Scientist: The site on this BTB domain-containing protein from Caenorhabditis tropicalis mixes tyrosines and prolines with charges of both signs. How does a small helical binder cover those rings while satisfying the charges between them?

The target sequence is: MKSKRIDGSCQYSDVWEFNFYTPLFEGAEEKKQIVLVCKEHNIYCHKQIPVFHSPFFASEDYDEKPHAPWFDMNYFLQFAHGVRSEIPCYYQKNVFSLAKEYQFRNVTQLIEQQLIMRDYPMDFESIIVYDLNHQLAMRLRKLKSSEELTSILRKRNIEKMSGEAMKQCVKFFMEH

The starting minibinder is: MRKKYSREELIEKADDFLRQLHESGVITQKQSDEIQIEFYEAQDDGDIEAMQAIVDDLEEAYEEYLENQ

This is the structural model for those sequences.
Amino acid sequence: MKSKRIDGSCQYSDVWEFNFYTPLFEGAEEKKQIVLVCKEHNIYCHKQIPVFHSPFFASEDYDEKPHAPWFDMNYFLQFAHGVRSEIPCYYQKNVFSLAKEYQFRNVTQLIEQQLIMRDYPMDFESIIVYDLNHQLAMRLRKLKSSEELTSILRKRNIEKMSGEAMKQCVKFFMEH
Amino acid sequence: MRKKYSREELIEKADDFLRQLHESGVITQKQSDEIQIEFYEAQDDGDIEAMQAIVDDLEEAYEEYLENQ
Repeated sequence: MKSKRIDGSCQYSDVWEFNFYTPLFEGAEEKKQIVLVCKEHNIYCHKQIPVFHSPFFASEDYDEKPHAPWFDMNYFLQFAHGVRSEIPCYYQKNVFSLAKEYQFRNVTQLIEQQLIMRDYPMDFESIIVYDLNHQLAMRLRKLKSSEELTSILRKRNIEKMSGEAMKQCVKFFMEH
Repeated sequence: MRKKYSREELIEKADDFLRQLHESGVITQKQSDEIQIEFYEAQDDGDIEAMQAIVDDLEEAYEEYLENQ
């Protein structure tokens, strides 16, 4: 009888359409998969998806794997493979961080789209740190005056804003 | 009574307690989202006292859950 033989792993796999906790290939074909070492678990995925979307994974130097929490890595890879599961709020920032580190722009955009559909605003610090341009546009549309935006920006390290984020803010000031 | 945390510690503690409460079944996904949005509003305002109050409430809820196990 199938019980809880796959404790935390099965639970997370059942919520998402892909199981990344089991090797996909063995022996001579092991080069067709990517293995990510995440402290307590190995994460296995088909090489083609990350390589196609990510300059980081397309590089031959990606063998220097970061030690990220396996939950965050699993969520990141589900989005990278097109699964549209709702991501719990307390994992969002870590998944944005992984998407930025791995240069996986479409994951960042997919999560931002989900958050917009949920009417879920991120904090402005996260918007700046993770370069969340769709989130920034959403937050700016809700502001009523240049004074409000000025107050927000004065509290933050704007020197870390991307050129695109700063351009959005300048356009806002020009229109208000 | 409760430990006063720095701003950065409050951000980390909020995520940690929300995860613990949600995984324990004490709050729903929708409830965790609503609390996190409230925390983000306090964070954007620079309101450390409001952030601390939210974390204190989360910590108390988790302690109560543990006492009832």

Colleague: All the structures here are modelled, and every verdict on binding is a prediction drawn from them, not a measurement. Initially, the binder's first helix sets Asp15, Arg19 and His22 against the target's Tyr90, while its Arg7 pairs with the target's Glu125. The second helix runs along the target's loop from Tyr120 to Asp123, with binder Asp33 and Asp44 reaching target arginines.

Scientist: What happens in the first round, with R19S?

Colleague: It is predicted to diminish binding sharply. Arg19, on the first helix, lies against the target's Tyr90, and with serine there the model finds no reliable placement for the binder. Serine is probably too short to cover the ring.

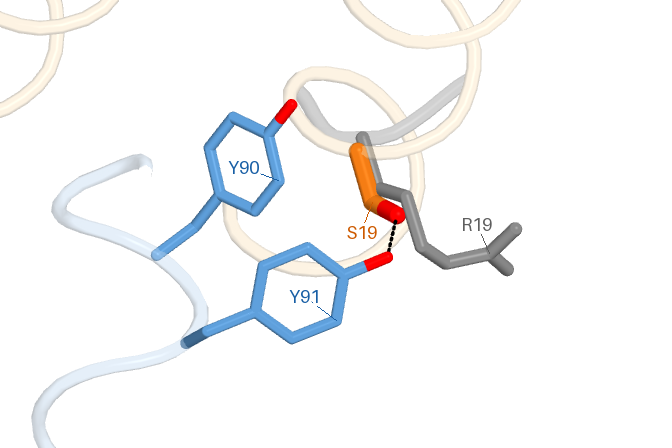
R19S near the target's Tyr90 and Tyr91, with the old side chain gray, the new one orange and target residues blue. Each close-up shows one of several predicted models, with close polar atoms joined by dashes; some don't hold up in repeat predictions, and the text doesn't count them.

Scientist: And S32D+D33N+Q43L, on the second helix?

Colleague: Predicted binding falls steeply. In the starting design, Ser32 grazes the target's Cys89, Asp33 forms a salt bridge with its Arg118, and Gln43 hydrogen-bonds to its Asp123. Asparagine lacks the charge and leucine cannot make that hydrogen bond, but with no dependable complex, I can't single out a cause.

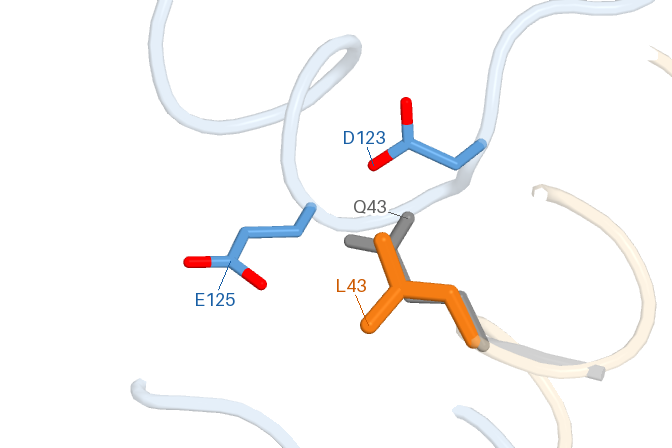
Q43L beside the target's Asp123 and Glu125, with the variant overlaid on the earlier design's pose.

Scientist: What about Q36E?

Colleague: That replacement is expected to diminish binding greatly. Gln36, midway along the second helix, rests on the target's Cys89 and Tyr120, and the variant has no convincing docked position. Glutamate is nearly the same shape, so the likely cost is pressing a negative charge against uncharged side chains.

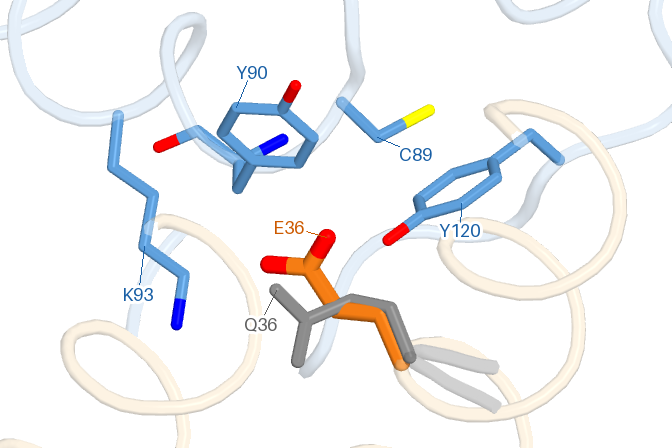
Q36E among the target's Cys89, Tyr90, Lys93 and Tyr120.

Scientist: How does A42H fare?

Colleague: It is predicted to boost binding and becomes the best design so far. Neither alanine nor histidine at this second-helix position holds a steady contact with the target. Binder Asp33 no longer sits close to the like-charged target Glu86, which might help, but the contacts don't really explain the gain.

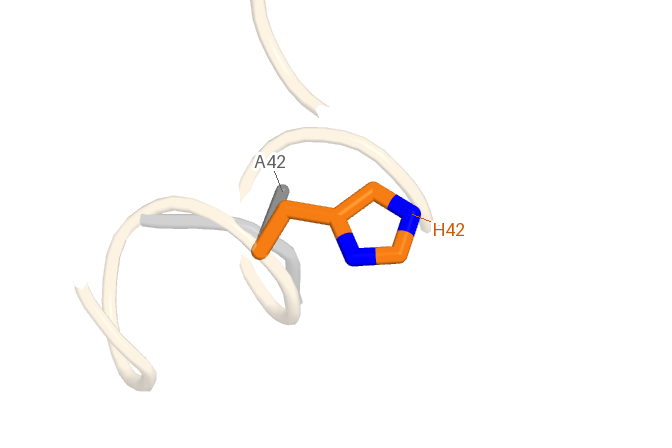
A42H, with no target residue near enough to be drawn.

Scientist: Building on His42, what does H22F+Q29P+D44S do?

Colleague: Computed binding drops heavily, and no trustworthy complex emerges. Phenylalanine cannot reproduce His22's hydrogen bond to the target's Tyr90. Proline may distort the second helix where Gln29 skims the target around Pro88. Serine lacks the charge behind Asp44's salt bridges to the target's Arg139 and Arg156. Any of these could be responsible.

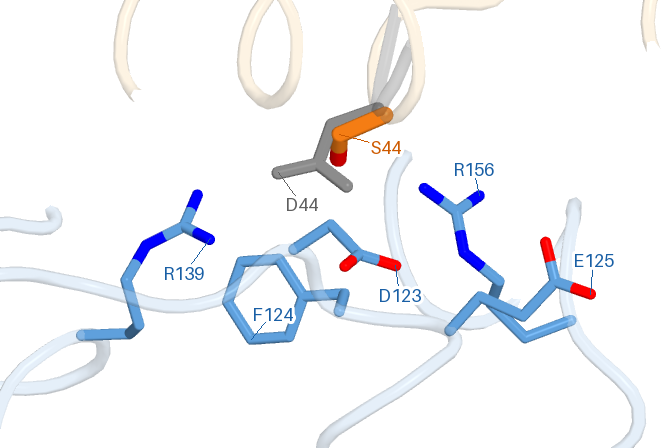
D44S near the target's Asp123, Phe124, Arg139 and Arg156, with the variant superimposed on the earlier design's pose.

Scientist: What comes of S6T+D15S+S24G?

Colleague: Predicted binding is essentially unchanged, so these aren't kept. Binder positions 6, in a loop, and 24, on the first helix, make no lasting target contact before or after. Ser15 only brushes the target's Tyr90, where Asp15 rested against it. Binder Arg19 also leaves target Tyr91, and Asp33 is back near Glu86, so those details seem to matter little here.

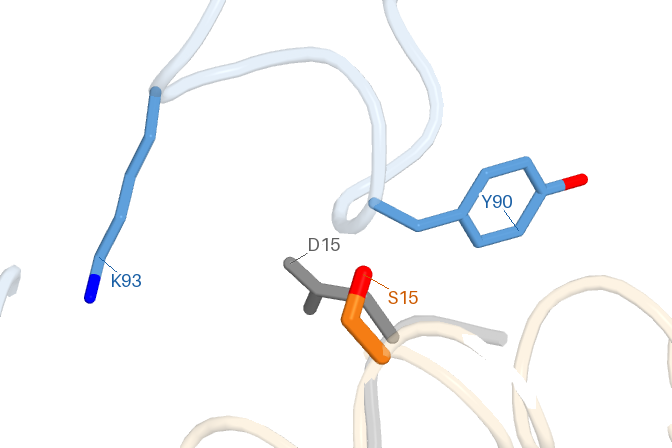
D15S beside the target's Tyr90 and Lys93.

Scientist: And R19K?

Colleague: It leaves predicted binding about level, and Arg19 stays. Lysine lies against the target's Tyr90 and Tyr91, just as arginine does in the best design so far. Taken with the serine result, this suggests the position needs a long, positively charged side chain, though length and charge aren't separated.

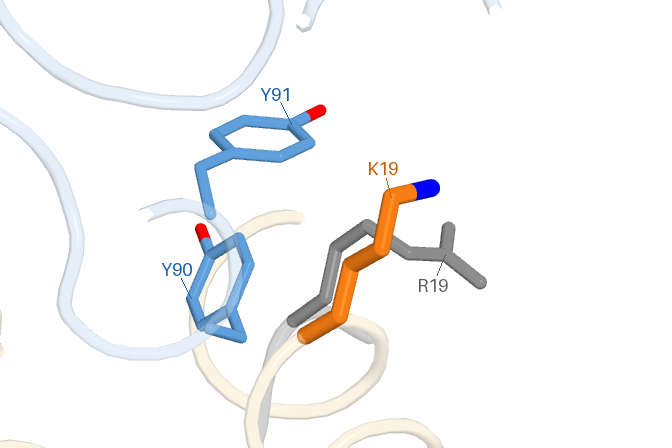
R19K next to the target's Tyr90 and Tyr91.

Scientist: Where does E23D+Q29F+S32G lead?

Colleague: The combination is predicted to diminish binding. Asp23 gains a hydrogen bond to the target's Tyr90, and Phe29 settles onto its Glu86 and Pro88, where the old residues made only glancing contact. Gly32 still grazes target Cys89. However, binder Asp15 loses its packing on Tyr90, and Arg19 its packing on Tyr91. Similar losses were tolerated earlier, so other costs are possible, such as glycine loosening the second helix.

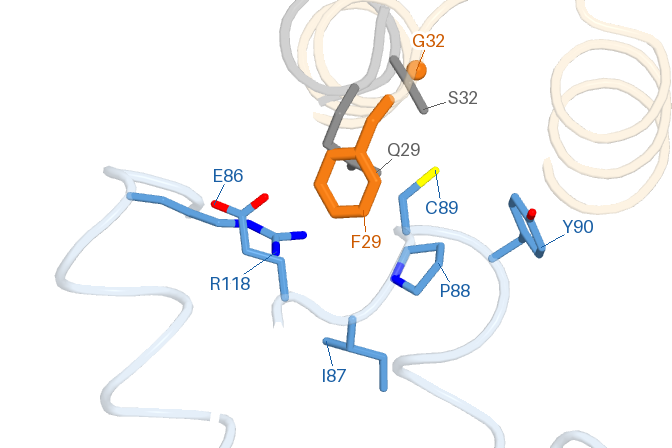
Q29F and S32G near the target's Glu86, Pro88, Cys89 and Arg118.

Scientist: What about D15F+Y40W+Q43N?

Colleague: A large loss of binding is predicted, with no settled arrangement of the chains. Asp15 lies on the target's Tyr90, and Tyr40 spans its Tyr120, Met122 and Asp123. Bigger rings may crowd either spot, while the shorter Asn43 may not reach Asp123 as Gln43 does. Their effects can't be separated.

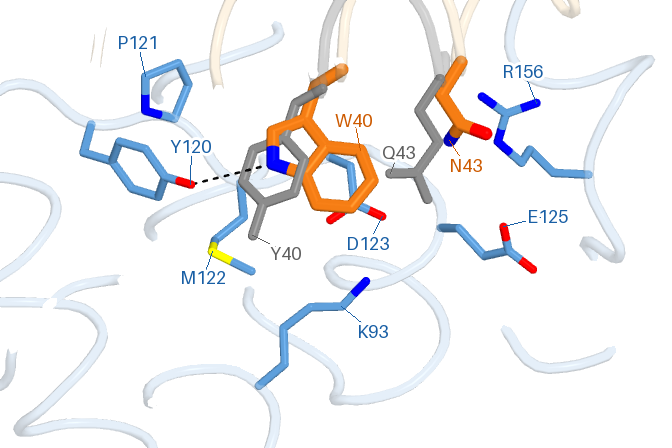
Y40W and Q43N along the target's stretch from Tyr120 to Glu125.

Scientist: And L18D+R19S+D33E?

Colleague: These too are expected to diminish binding severely, and the binder's position becomes uncertain. R19S does that alone in the starting design, so it may suffice. Asp18 also puts a charge where leucine skims the target's Cys89 and Tyr90, and Glu33 lengthens the side chain paired with its Arg118, but neither can be judged individually.

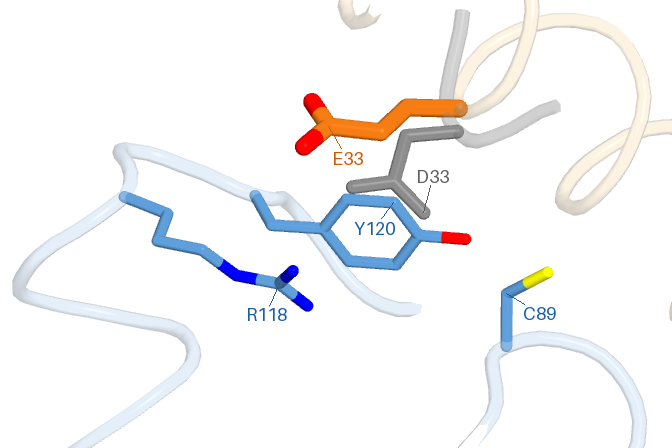
D33E near the target's Cys89, Arg118 and Tyr120.

Scientist: What does D15H do alone?

Colleague: It is predicted to diminish binding markedly. Where Asp15 rests on the target's Tyr90, histidine leans on its Lys93 instead. Since serine is tolerated here in one combination, the ring's bulk is a likelier problem than the missing negative charge.

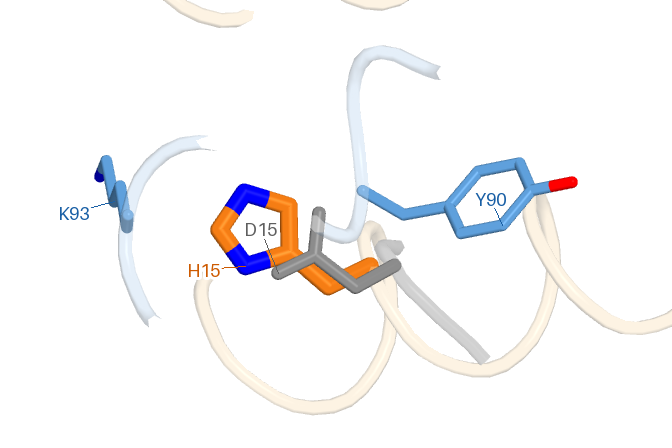
D15H beside the target's Tyr90 and Lys93.

Scientist: How about Q36Y?

Colleague: Modelled binding is far weaker. Tyr36 keeps glutamine's contact with the target's Cys89 but loses that with Tyr120. Meanwhile binder Glu23 gains a hydrogen bond to target Tyr91, and Gln29 packs against target Pro88. Perhaps the ring nudges the binder into a poorer fit. With the glutamate result, that points to a slim, neutral side chain here.

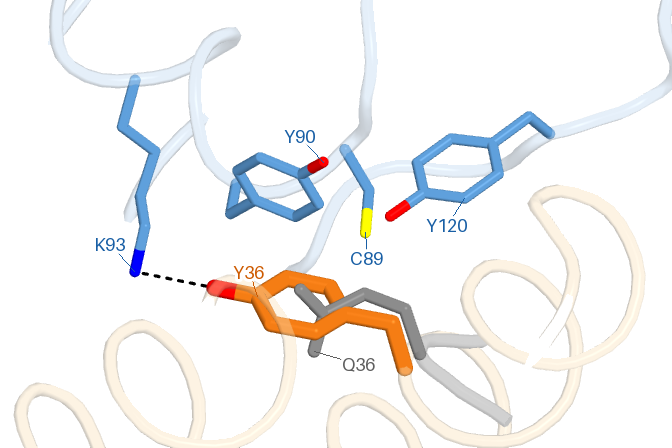
Q36Y among the target's Cys89, Tyr90, Lys93 and Tyr120.

Scientist: What is the result of R7Y+I11L+Y40L?

Colleague: The prediction is diminished binding. Tyr7 gives up arginine's salt bridge to the target's Glu125, and Leu11 loses isoleucine's faint contact with its Lys93. Leu40 still meets target Tyr120 and Asp123, but not Met122. The lost charge pair is a plausible cause, though it isn't isolated.

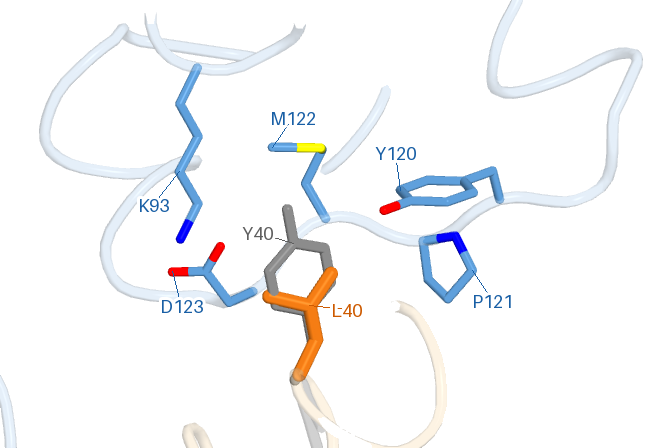
Y40L near the target's Tyr120, Pro121, Met122 and Asp123.

Scientist: And Q36E, now with His42 present?

Colleague: Again it is predicted to diminish binding greatly. Gln36's fit against the target's Cys89 and Tyr120 gives way to no reliable complex, so His42 doesn't appear to offset a negative charge there.

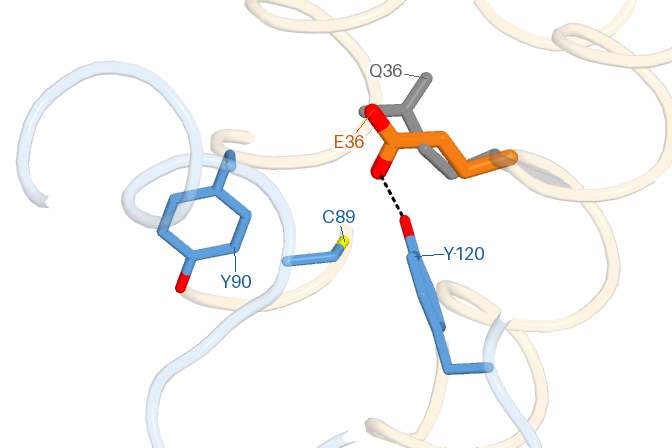
Q36E near the target's Cys89, Tyr90 and Tyr120.

Scientist: What does D15S+S32A+Y40N give?

Colleague: A boost in predicted binding, so all three are kept. Ser15 only brushes the target's Tyr90, and Ala32 grazes its Cys89 as serine did. Asn40 retains just the Asp123 contact from tyrosine's broader footprint, while binder Gln43 gains a hydrogen bond to target Glu125. A smaller residue at 40 may let the helix settle closer, and alanine generally stabilizes helices, but no single replacement can take the credit.

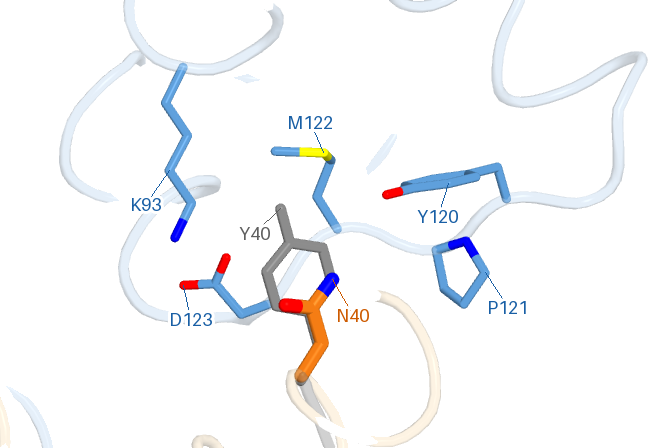
Y40N near the target's Tyr120, Pro121, Met122 and Asp123.

Scientist: Which design comes out best overall?

Colleague: That one, carrying D15S+S32A+Y40N+A42H. It is predicted to bind far better than the start, with a confidently modelled interface.

Its sequence is: MRKKYSREELIEKASDFLRQLHESGVITQKQADEIQIEFNEHQDDGDIEAMQAIVDDLEEAYEEYLENQ

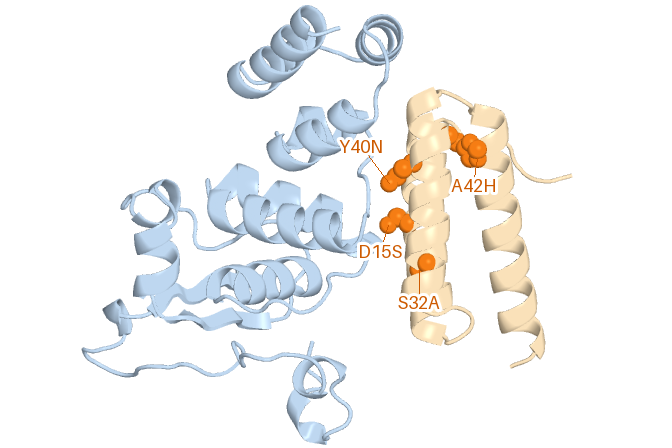
The whole final complex, with the target pale blue, the binder pale orange and side chains that differ from the start as orange spheres.

Scientist: So what does this target want from a binder?

Colleague: The predictions favor a long, positive side chain at binder position 19, arginine or lysine, against the target's Tyr90, and neutral glutamine at 36 against its Cys89. The best model also keeps His22 hydrogen-bonded to Tyr90 and Ile37 on the target's Tyr120 and Pro121. Binder Arg7 pairs with target Glu125, Asp33 with Arg118, and Asp44 with Arg139 and Arg156, while Gln43 hydrogen-bonds to Asp123 and Glu125. None of those is tested alone.

Histidine at 42 is favored for unclear reasons, and small residues at 15, 32 and 40 are favored as a set. The predictions argue against serine at 19, glutamate or tyrosine at 36, and a ring at 15.